# A minibinder against the Thoeris protein ThsB

The target was a Thoeris ThsB TIR-like domain-containing protein from an unclassified Rhodococcus, and the sequence used may be a single domain of it. Thoeris systems defend bacteria against phages.

Target sequence: MTKTRVFVSFDYDYDLDLKNFLIGQSKNAGSPFEISDWSIKTASPGWKEEARRRIRASDVVAVICGTNTNTASGVAYELSLAQQEGINYFLLWGRSGQTCRKPSSAKTTDQIYRWTWDNLKALIGGSR

Starting minibinder, 63 residues long: DEYYSEEELFEKMQKAKSAFSKAVKKKDKEEAERIIKNFNFGDTEEGKFYYSGFKYTFEEIFQ

Structure prediction before any mutation:
């Protein structure tokens, strides 16, 4: 089984429900991707090195954009790691009908994609 | 009738997801459960993936 490994970056303070939703989608038997549910663990000394290790082990980074993501320094750091390490990433519009924000490390050209099954398949499969 | 365009299905799923998020924030287990039970997820791949997202989130928050 060759599921794509996805690292999920999200605003722990506001968007835990969205991370859980994506993990739930990944657990469906037909899912082409897998997510490790370690991100619930509290930050500790060395969390940046742990994040780097996990991102390096991932095929793609999924960034969940909620209403406060522009202030989430952990998300900004994790996205900058993906950029530095050359790991593909994409941004998801997390909350329909609300203004969702990019992490501060996002490029001006980074688009926030609608959270649809077709988009997830394309983005995770490397189509962009 | 049960046939929805992909855009109509997306709109319905996003409305349900938004209502579910509000119920979760209020710790309203009954409302969250009602939303899951009353939403028609259909037999499509997308419907099944949304159902899995709702169910996992419900169990993580309320168990």

The site on the target combined a helix, carrying Asp17, Asn20, Phe21, Gly24 and Gln25, with nearby loops that included Asn28, Gly94 to Ser96 and Arg114 to Thr116. Target Trp117 lay in a helix just past the last of these. The binder faced this surface with its helices 1 and 3.

All structures and binding outcomes described here were computed by a predictive model, and none was measured. Each variant was made from the best design up to that point, called the baseline, and compared with it.

## Contacts with target Arg114 and Asn20

The first variant carried Glu7→Ser in binder helix 1, where the glutamate formed a salt bridge with target Arg114. Were the binder to take on this replacement, the predicted result would be about the same binding. Ser7 made no lasting contact with the target, and binder Glu6 no longer sat near the like charge of target Asp118. The salt bridge may have been worth little, as is common for ion pairs exposed to water, or its loss may have been offset. The starting design remained the baseline.

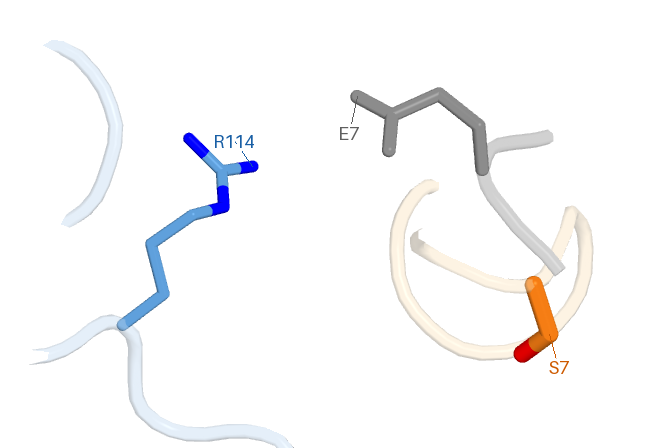
Glu7→Ser beside target Arg114, with the old side chain in gray, the new one in orange and the target in blue. Dashes in these pictures mark polar contacts in a single prediction; a bond that most other predictions lack is treated as absent in the text.

Glu60→Thr shortened a helix 3 side chain that rested against target Asn20. The computed call was no real difference, and the baseline stayed as it was. Threonine only grazed Asn20, which suggested that close packing from this position contributed little.

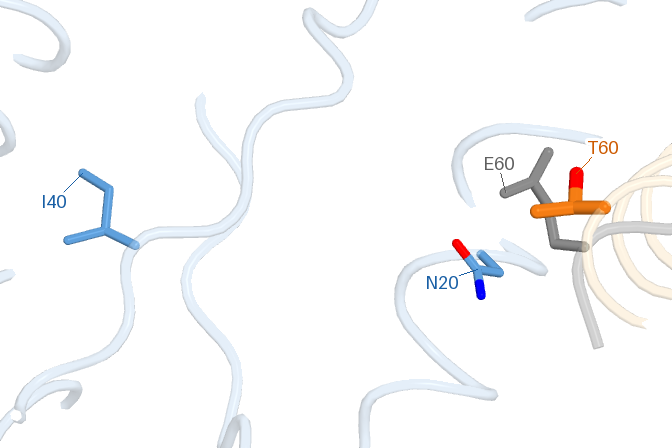
Glu60→Thr, shown with target Asn20 and Ile40.

## Helix 3 and the target helix

Tyr50→Phe removed the hydroxyl from a helix 3 residue that lay against target Phe21 and hydrogen-bonded to the backbone of target Trp115. The predicted outcome was a large gain of affinity, and this variant became the baseline. Phe50 kept the contact with Phe21, while binder Gln14 now made a hydrogen bond to the Trp115 backbone. Burying a hydroxyl costs it its bonds to water, so the binder may have done better with a plain ring here and a glutamine serving the backbone.

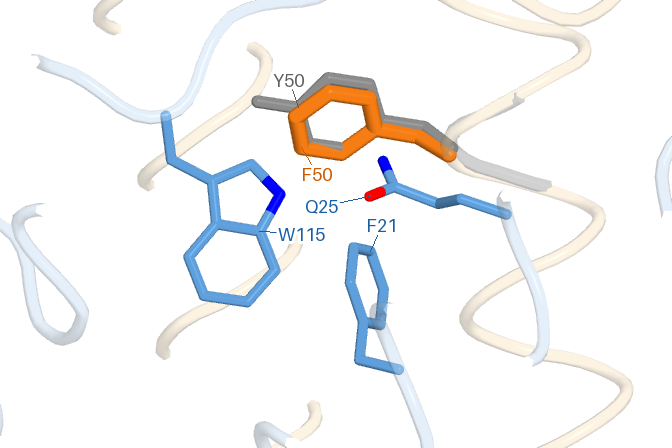
Tyr50→Phe among target Phe21, Gln25 and Trp115.

One helical turn along, Gly53→Met added a long side chain where glycine had only brushed target Phe21, Gly24 and Gln25. Placed in this baseline, it seemed strongly unfavorable to modelled binding and was not kept. Met53 pressed against Phe21 and Gln25, and binder Phe20 and Ser21 also reached Phe21. However, binder Phe50 and Phe54 lost that ring, and binder Phe49 lost target Ser31. The methionine may have crowded a face already full of large side chains.

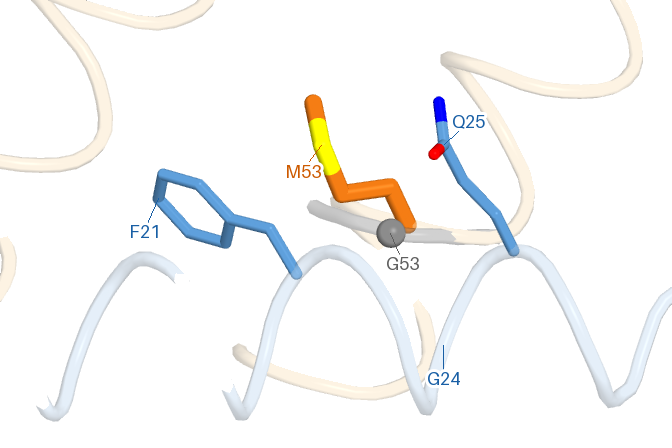
Gly53→Met with target Phe21, Gly24 and Gln25.

Tyr56→Met replaced a helix 3 ring that lay across target Asn20, Ile23, Gly24 and Lys27 and, in this baseline, hydrogen-bonded to target Asp37. According to the model, it likely diminished binding by a wide margin, so Tyr56 stayed. Methionine held on to Gly24 alone. A glycine leaves a shallow hollow on a helix surface, and a broad ring probably covered this hollow and its rim better than a narrow, flexible chain could.

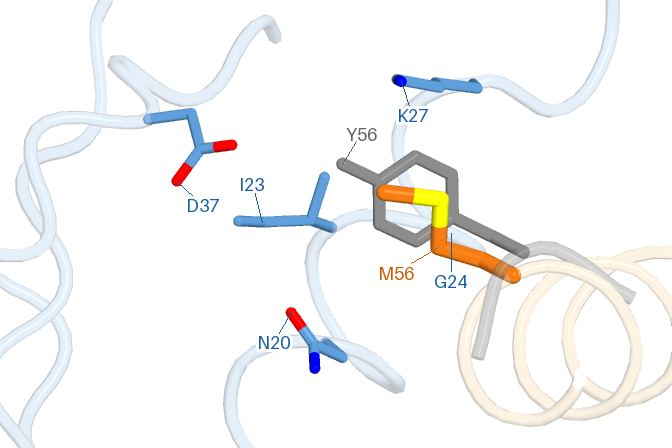
Tyr56→Met facing target Asn20, Ile23, Gly24, Lys27 and Asp37.

## Around target Trp115 and Trp117

In helix 1, Gln14→Thr altered the residue that leaned on target Ser96 and bonded to the backbone of target Trp115. Had the binder adopted it, the expected result would have been a loss of binding, and it was set aside. Thr14 hardly reached Ser96 and made no bond to Trp115. Binder Lys17 also lost its contacts with target Gly94 and Trp115. Threonine was probably too short to span the gap to these loops.

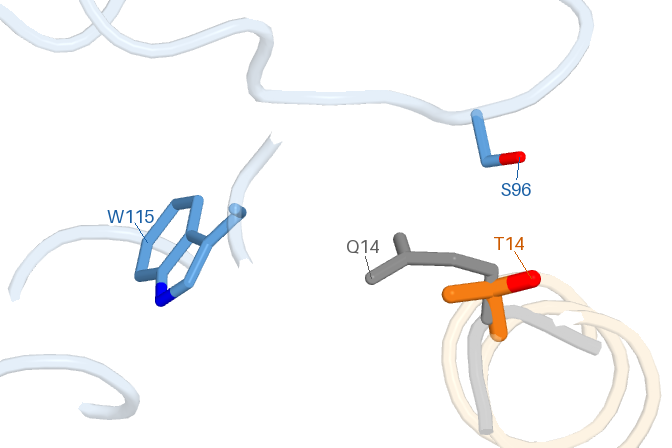
Gln14→Thr near target Ser96 and Trp115.

Phe49→Ala cut back a helix 3 side chain that touched target Gln25, Asn28, Gly30, Ser31 and Trp117. The call on predicted binding was better, and Ala49 joined Phe50 in the baseline. Of those packing partners, alanine retained only Trp117, while binder Ser52 settled against target Asn28. Despite its broad contact, the ring may have kept helix 3 from seating comfortably.

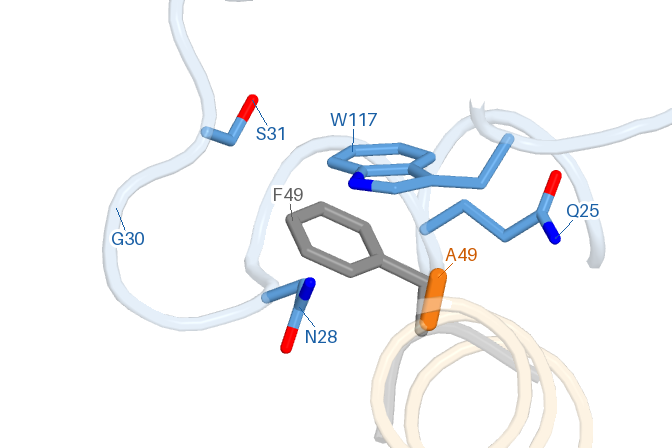
Phe49→Ala with target Gln25, Asn28, Gly30, Ser31 and Trp117.

## The surface from target Phe21 to Asn28

Phe50→Leu put a branched aliphatic group in place of the binder ring next to target Phe21. The predicted outcome was a loss of affinity, and Phe50 was retained. Leucine still touched Phe21, so the contacts did not explain the difference. The size or flat shape of the ring may have mattered.

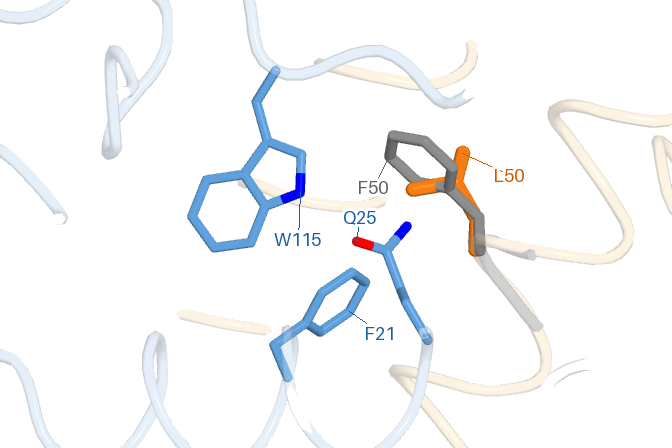
Phe50→Leu beside target Phe21, Gln25 and Trp115.

Ser52→Ile enlarged a small polar residue of helix 3 that rested on target Asn28. In this baseline it seemed inconsequential for predicted binding and was not carried forward. Isoleucine reached target Gly24 as well as Asn28, and the backbone of binder Ala49 bonded to target Gln25. Binder Glu60, however, came near the like charge of target Asp37, so small gains and costs may have cancelled.

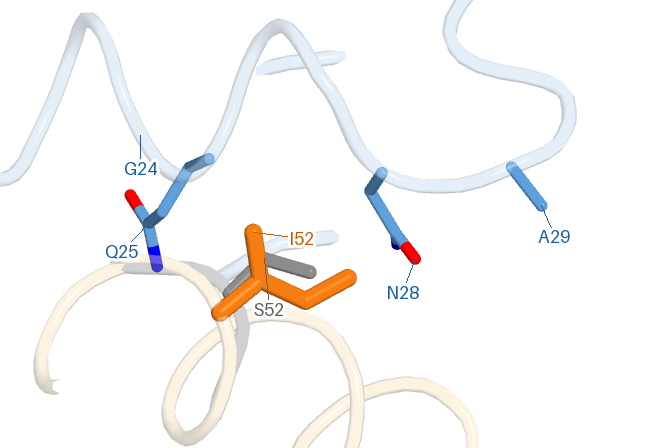
Ser52→Ile with target Gly24, Gln25, Asn28 and Ala29.

Gly53→Met was then tried in the baseline containing Ala49, where the glycine still made only glancing contact with target Phe21, Gly24 and Gln25. By the model's account it likely enhanced binding, and it entered the baseline. Met53 lay against Phe21 and Gln25 and this time also reached target Trp115. Binder Phe20 and Ser21 gained contact with Phe21, and Ser21 bonded to target Arg95. Binder Phe50 and Phe54 gave up their packing on Phe21, and binder Thr57 lost its bond to that residue's backbone.

The same replacement had fared badly alongside Phe49, and the two backgrounds differed only at that position. Positions 49 and 53 sat a turn apart on one face of the binder helix, so removing the ring plausibly made room for the methionine to settle.

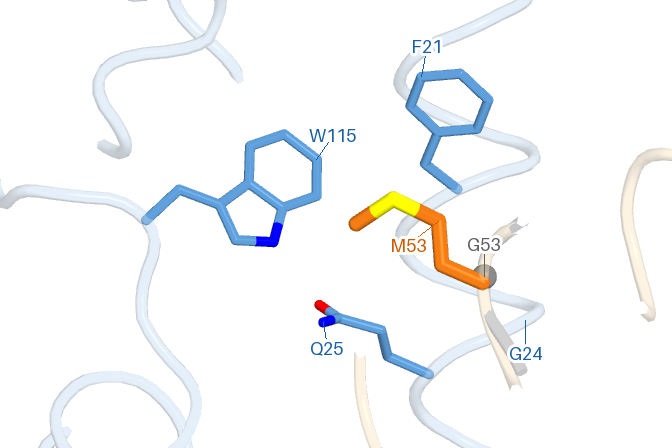
Gly53→Met among target Phe21, Gly24, Gln25 and Trp115.

## The binding face of helix 1

Gln14→Glu exchanged an amide for a carboxylate of similar size at the binder position that contacted target Ser96 and the Trp115 backbone. Were the binder to carry it, the modelled result would be a large loss of binding, so Gln14 stayed. Glu14 still touched Ser96, but the backbone bond disappeared, as did the bond from binder Ser21 to target Arg95. Charged glutamate cannot donate a hydrogen bond and is costly to bury. Together with the threonine variant, this suggested that the position needed both reach and a neutral amide.

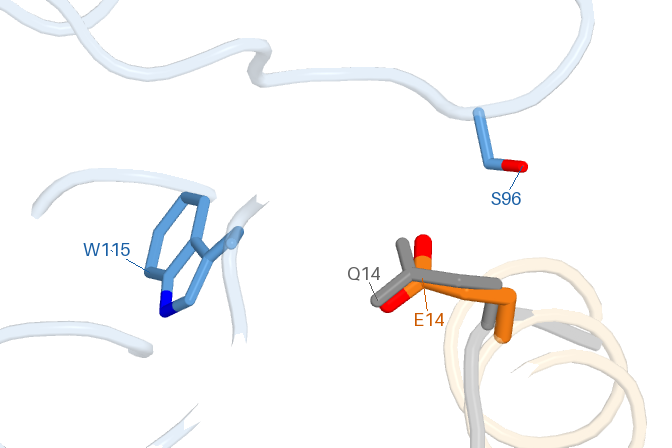
Gln14→Glu next to target Ser96 and Trp115.

Phe10→Leu reduced the binder side chain lying on target Arg114 and Thr116. The computed call was worse, and the baseline was unchanged. Leucine touched the same residues, but binder Glu46 lost Thr116, binder Met53 lost target Trp115, and binder Ser52 lost its hydrogen bond to target Asn28. The larger ring may have helped set the angle at which the whole binder docked.

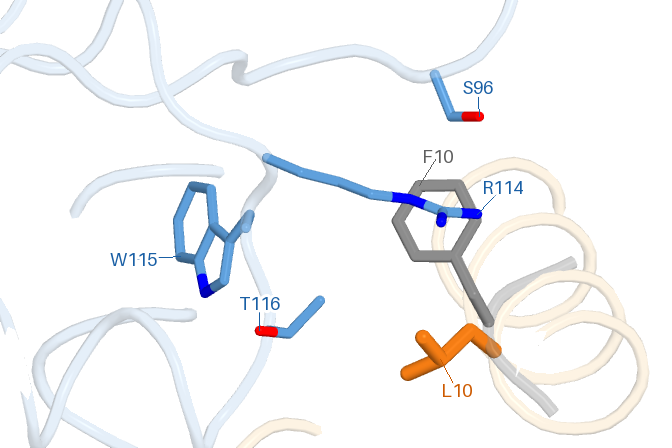
Phe10→Leu with target Ser96, Arg114, Trp115 and Thr116.

Phe20→Leu made the same exchange farther along helix 1, where the binder's ring met that of target Phe21. The predicted outcome was a steep loss of affinity, and the variant was dropped. Leu20 remained against Phe21, while binder Glu46 again lost target Thr116 and binder Ser52 lost its bond to target Asn28. Ring-to-ring packing probably supplied a fit that leucine could not reproduce.

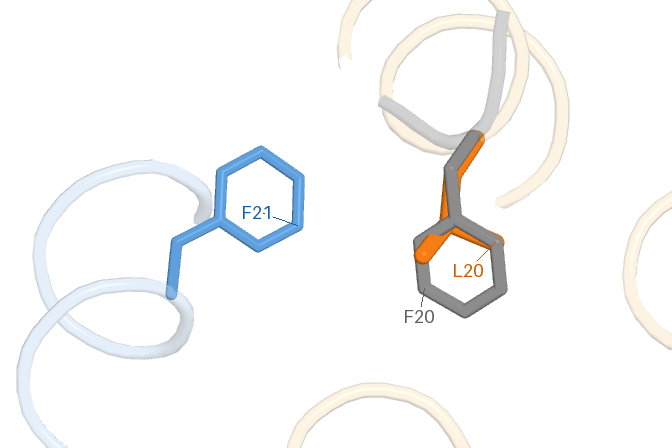
Binder Phe20→Leu opposite target Phe21.

## Along the length of helix 3

Glu60→Lys reversed the charge of a binder residue that by now had no consistent contact with the target. Set into the baseline, it seemed to make little difference to predicted binding and was not adopted. Lysine rested on target Asn20 but also approached the positive charge of target Lys19. As with threonine earlier, the position appeared tolerant.

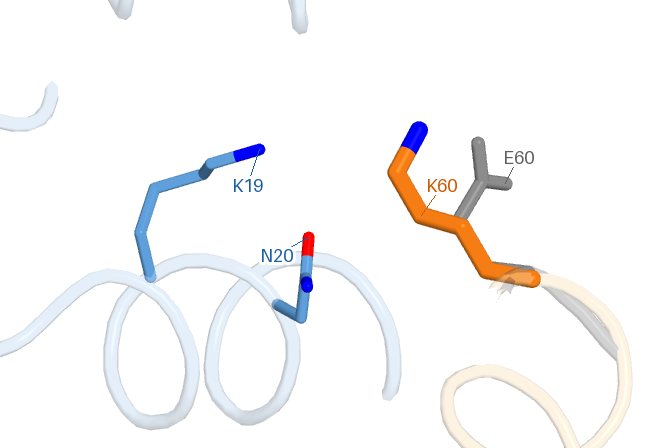
Glu60→Lys near target Lys19 and Asn20.

Phe50→Leu was repeated with Met53 present, when the binder's ring only skimmed target Gln25 and Trp115. The model indicated that it likely weakened binding greatly, and Phe50 stayed. Leucine had no stable target contact, and hydrogen bonds were lost from binder Gln14, Lys17 and Ser21 to target Trp115, Gly94 and Arg95, respectively. Because these losses all lay in helix 1, Phe50 may have been bracing the binder's helices in position.

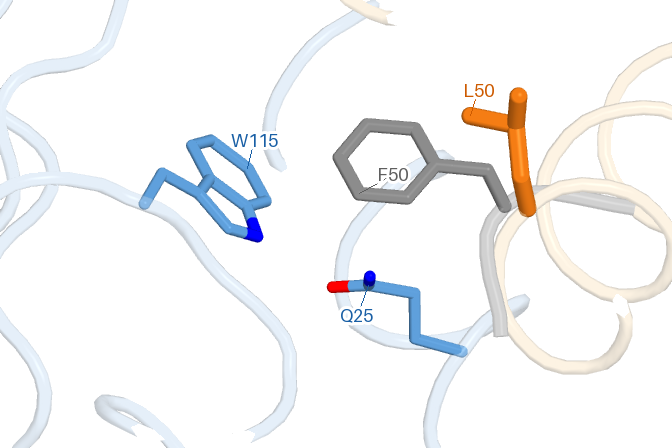
Phe50→Leu with target Gln25 and Trp115.

Ser52→Leu replaced a serine that now both touched target Asn28 and hydrogen-bonded to it. Had the binder taken this on, the predicted result would have been much weaker binding, so serine was kept. Leucine preserved the packing but could not make the bond, and binder Gln14 lost its bond to target Trp115. New contacts between binder Glu45 and target Trp117 evidently did not compensate. Since isoleucine had been tolerated before Met53 arrived, the cost may have come from leucine's shape or from a greater reliance on the serine hydroxyl in this baseline.

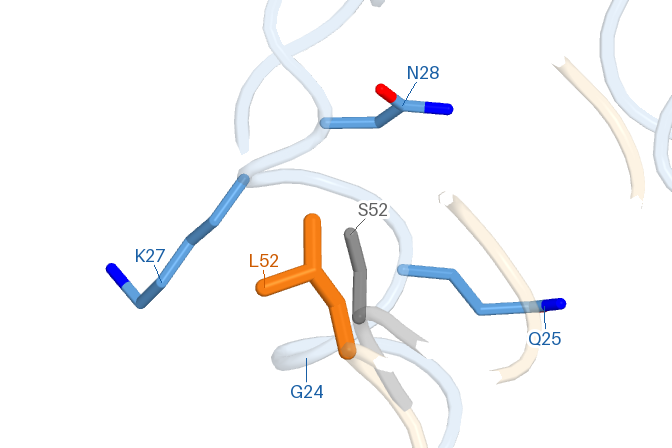
Ser52→Leu beside target Gly24, Gln25, Lys27 and Asn28.

## The target loops at Gly94 and Trp115

Glu46→Tyr changed a helix 3 residue that lay against target Thr116 and Trp117 and bonded to the Trp117 backbone. The call on modelled binding was far worse, and the baseline stood. Tyrosine kept only the packing on Trp117. Binder Met53 lost target Trp115, and binder Ser21 and Ser52 lost their bonds to target Arg95 and Asn28. A carboxylate suits the exposed backbone NH groups at the start of a helix, a role that the bulky ring probably could not fill.

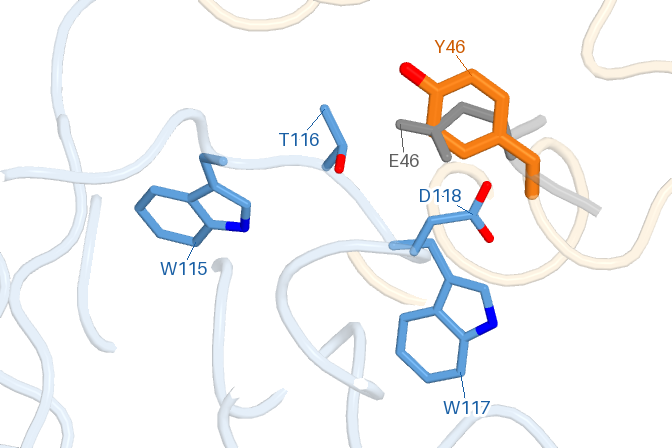
Glu46→Tyr with target Trp115, Thr116, Trp117 and Asp118.

Lys17→Phe replaced a helix 1 lysine that ran along target Phe21 and Trp115 and bonded to the backbone of target Gly94. The predicted outcome was a large drop in affinity, and Lys17 was retained. The model could not place this variant on the target with confidence, so no new contacts could be read. Lysine offers a slender hydrocarbon stem with a hydrogen-bonding tip, and the site may have needed both.

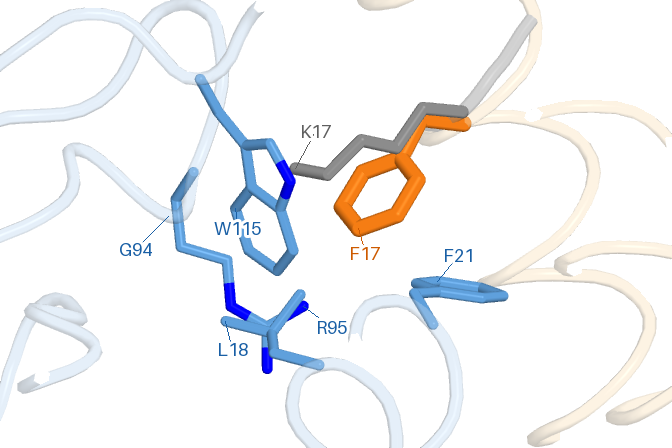
Lys17→Phe, shown with target Leu18, Phe21, Gly94, Arg95 and Trp115.

Phe50→Tyr restored the original hydroxyl to a binder ring that lightly touched target Gln25 and Trp115. In this baseline it seemed highly unfavorable to predicted binding and was not kept. Tyrosine made the same faint contacts without regaining its early bond to the Trp115 backbone. Binder Ala49 gained packing on Gln25, while binder Ser52 lost its bond to target Asn28. The result again fitted the idea that a hydroxyl was costly to accommodate here.

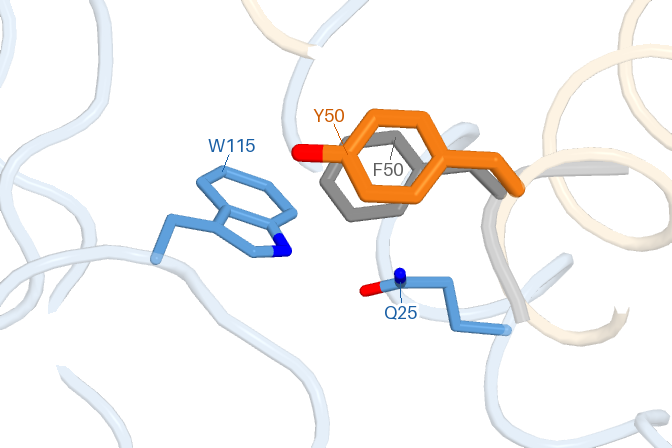
Phe50→Tyr near target Gln25 and Trp115.

## The whole interface

The best design overall was Phe49→Ala/Tyr50→Phe/Gly53→Met. It was predicted to bind far better than the starting design, and its interface was modelled with confidence.

Final sequence: DEYYSEEELFEKMQKAKSAFSKAVKKKDKEEAERIIKNFNFGDTEEGKAFYSMFKYTFEEIFQ

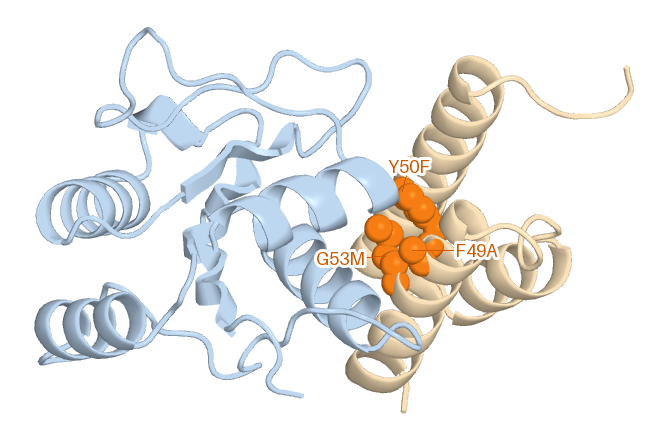
The final complex, with the target in pale blue, the binder in pale orange and the side chains that differ from the start as orange spheres.

The predictions favored a binder that surrounded target Phe21, using an aromatic ring at binder position 20, the stem of Lys17 and a methionine at 53. That methionine helped with a small alanine at 49 and hurt with phenylalanine there. Position 50 did best as phenylalanine, ahead of both leucine and tyrosine, even when it scarcely met the target. Rings were also preferred at binder position 56, over target Gly24, and at position 10, against target Arg114 and Thr116.

Around this packing, the predictions favored polar side chains that reached the target's backbone: binder Gln14 to Trp115, Lys17 to Gly94 and Glu46 to Trp117. Serine at binder position 52 suited target Asn28, while positions 7 and 60 tolerated the replacements tried. The changes to avoid, by these predictions, were shortening or charging binder Gln14, putting aromatic rings at 17 or 46, placing leucine at 52, and trading the rings at 10, 20, 50 or 56 for nonaromatic side chains.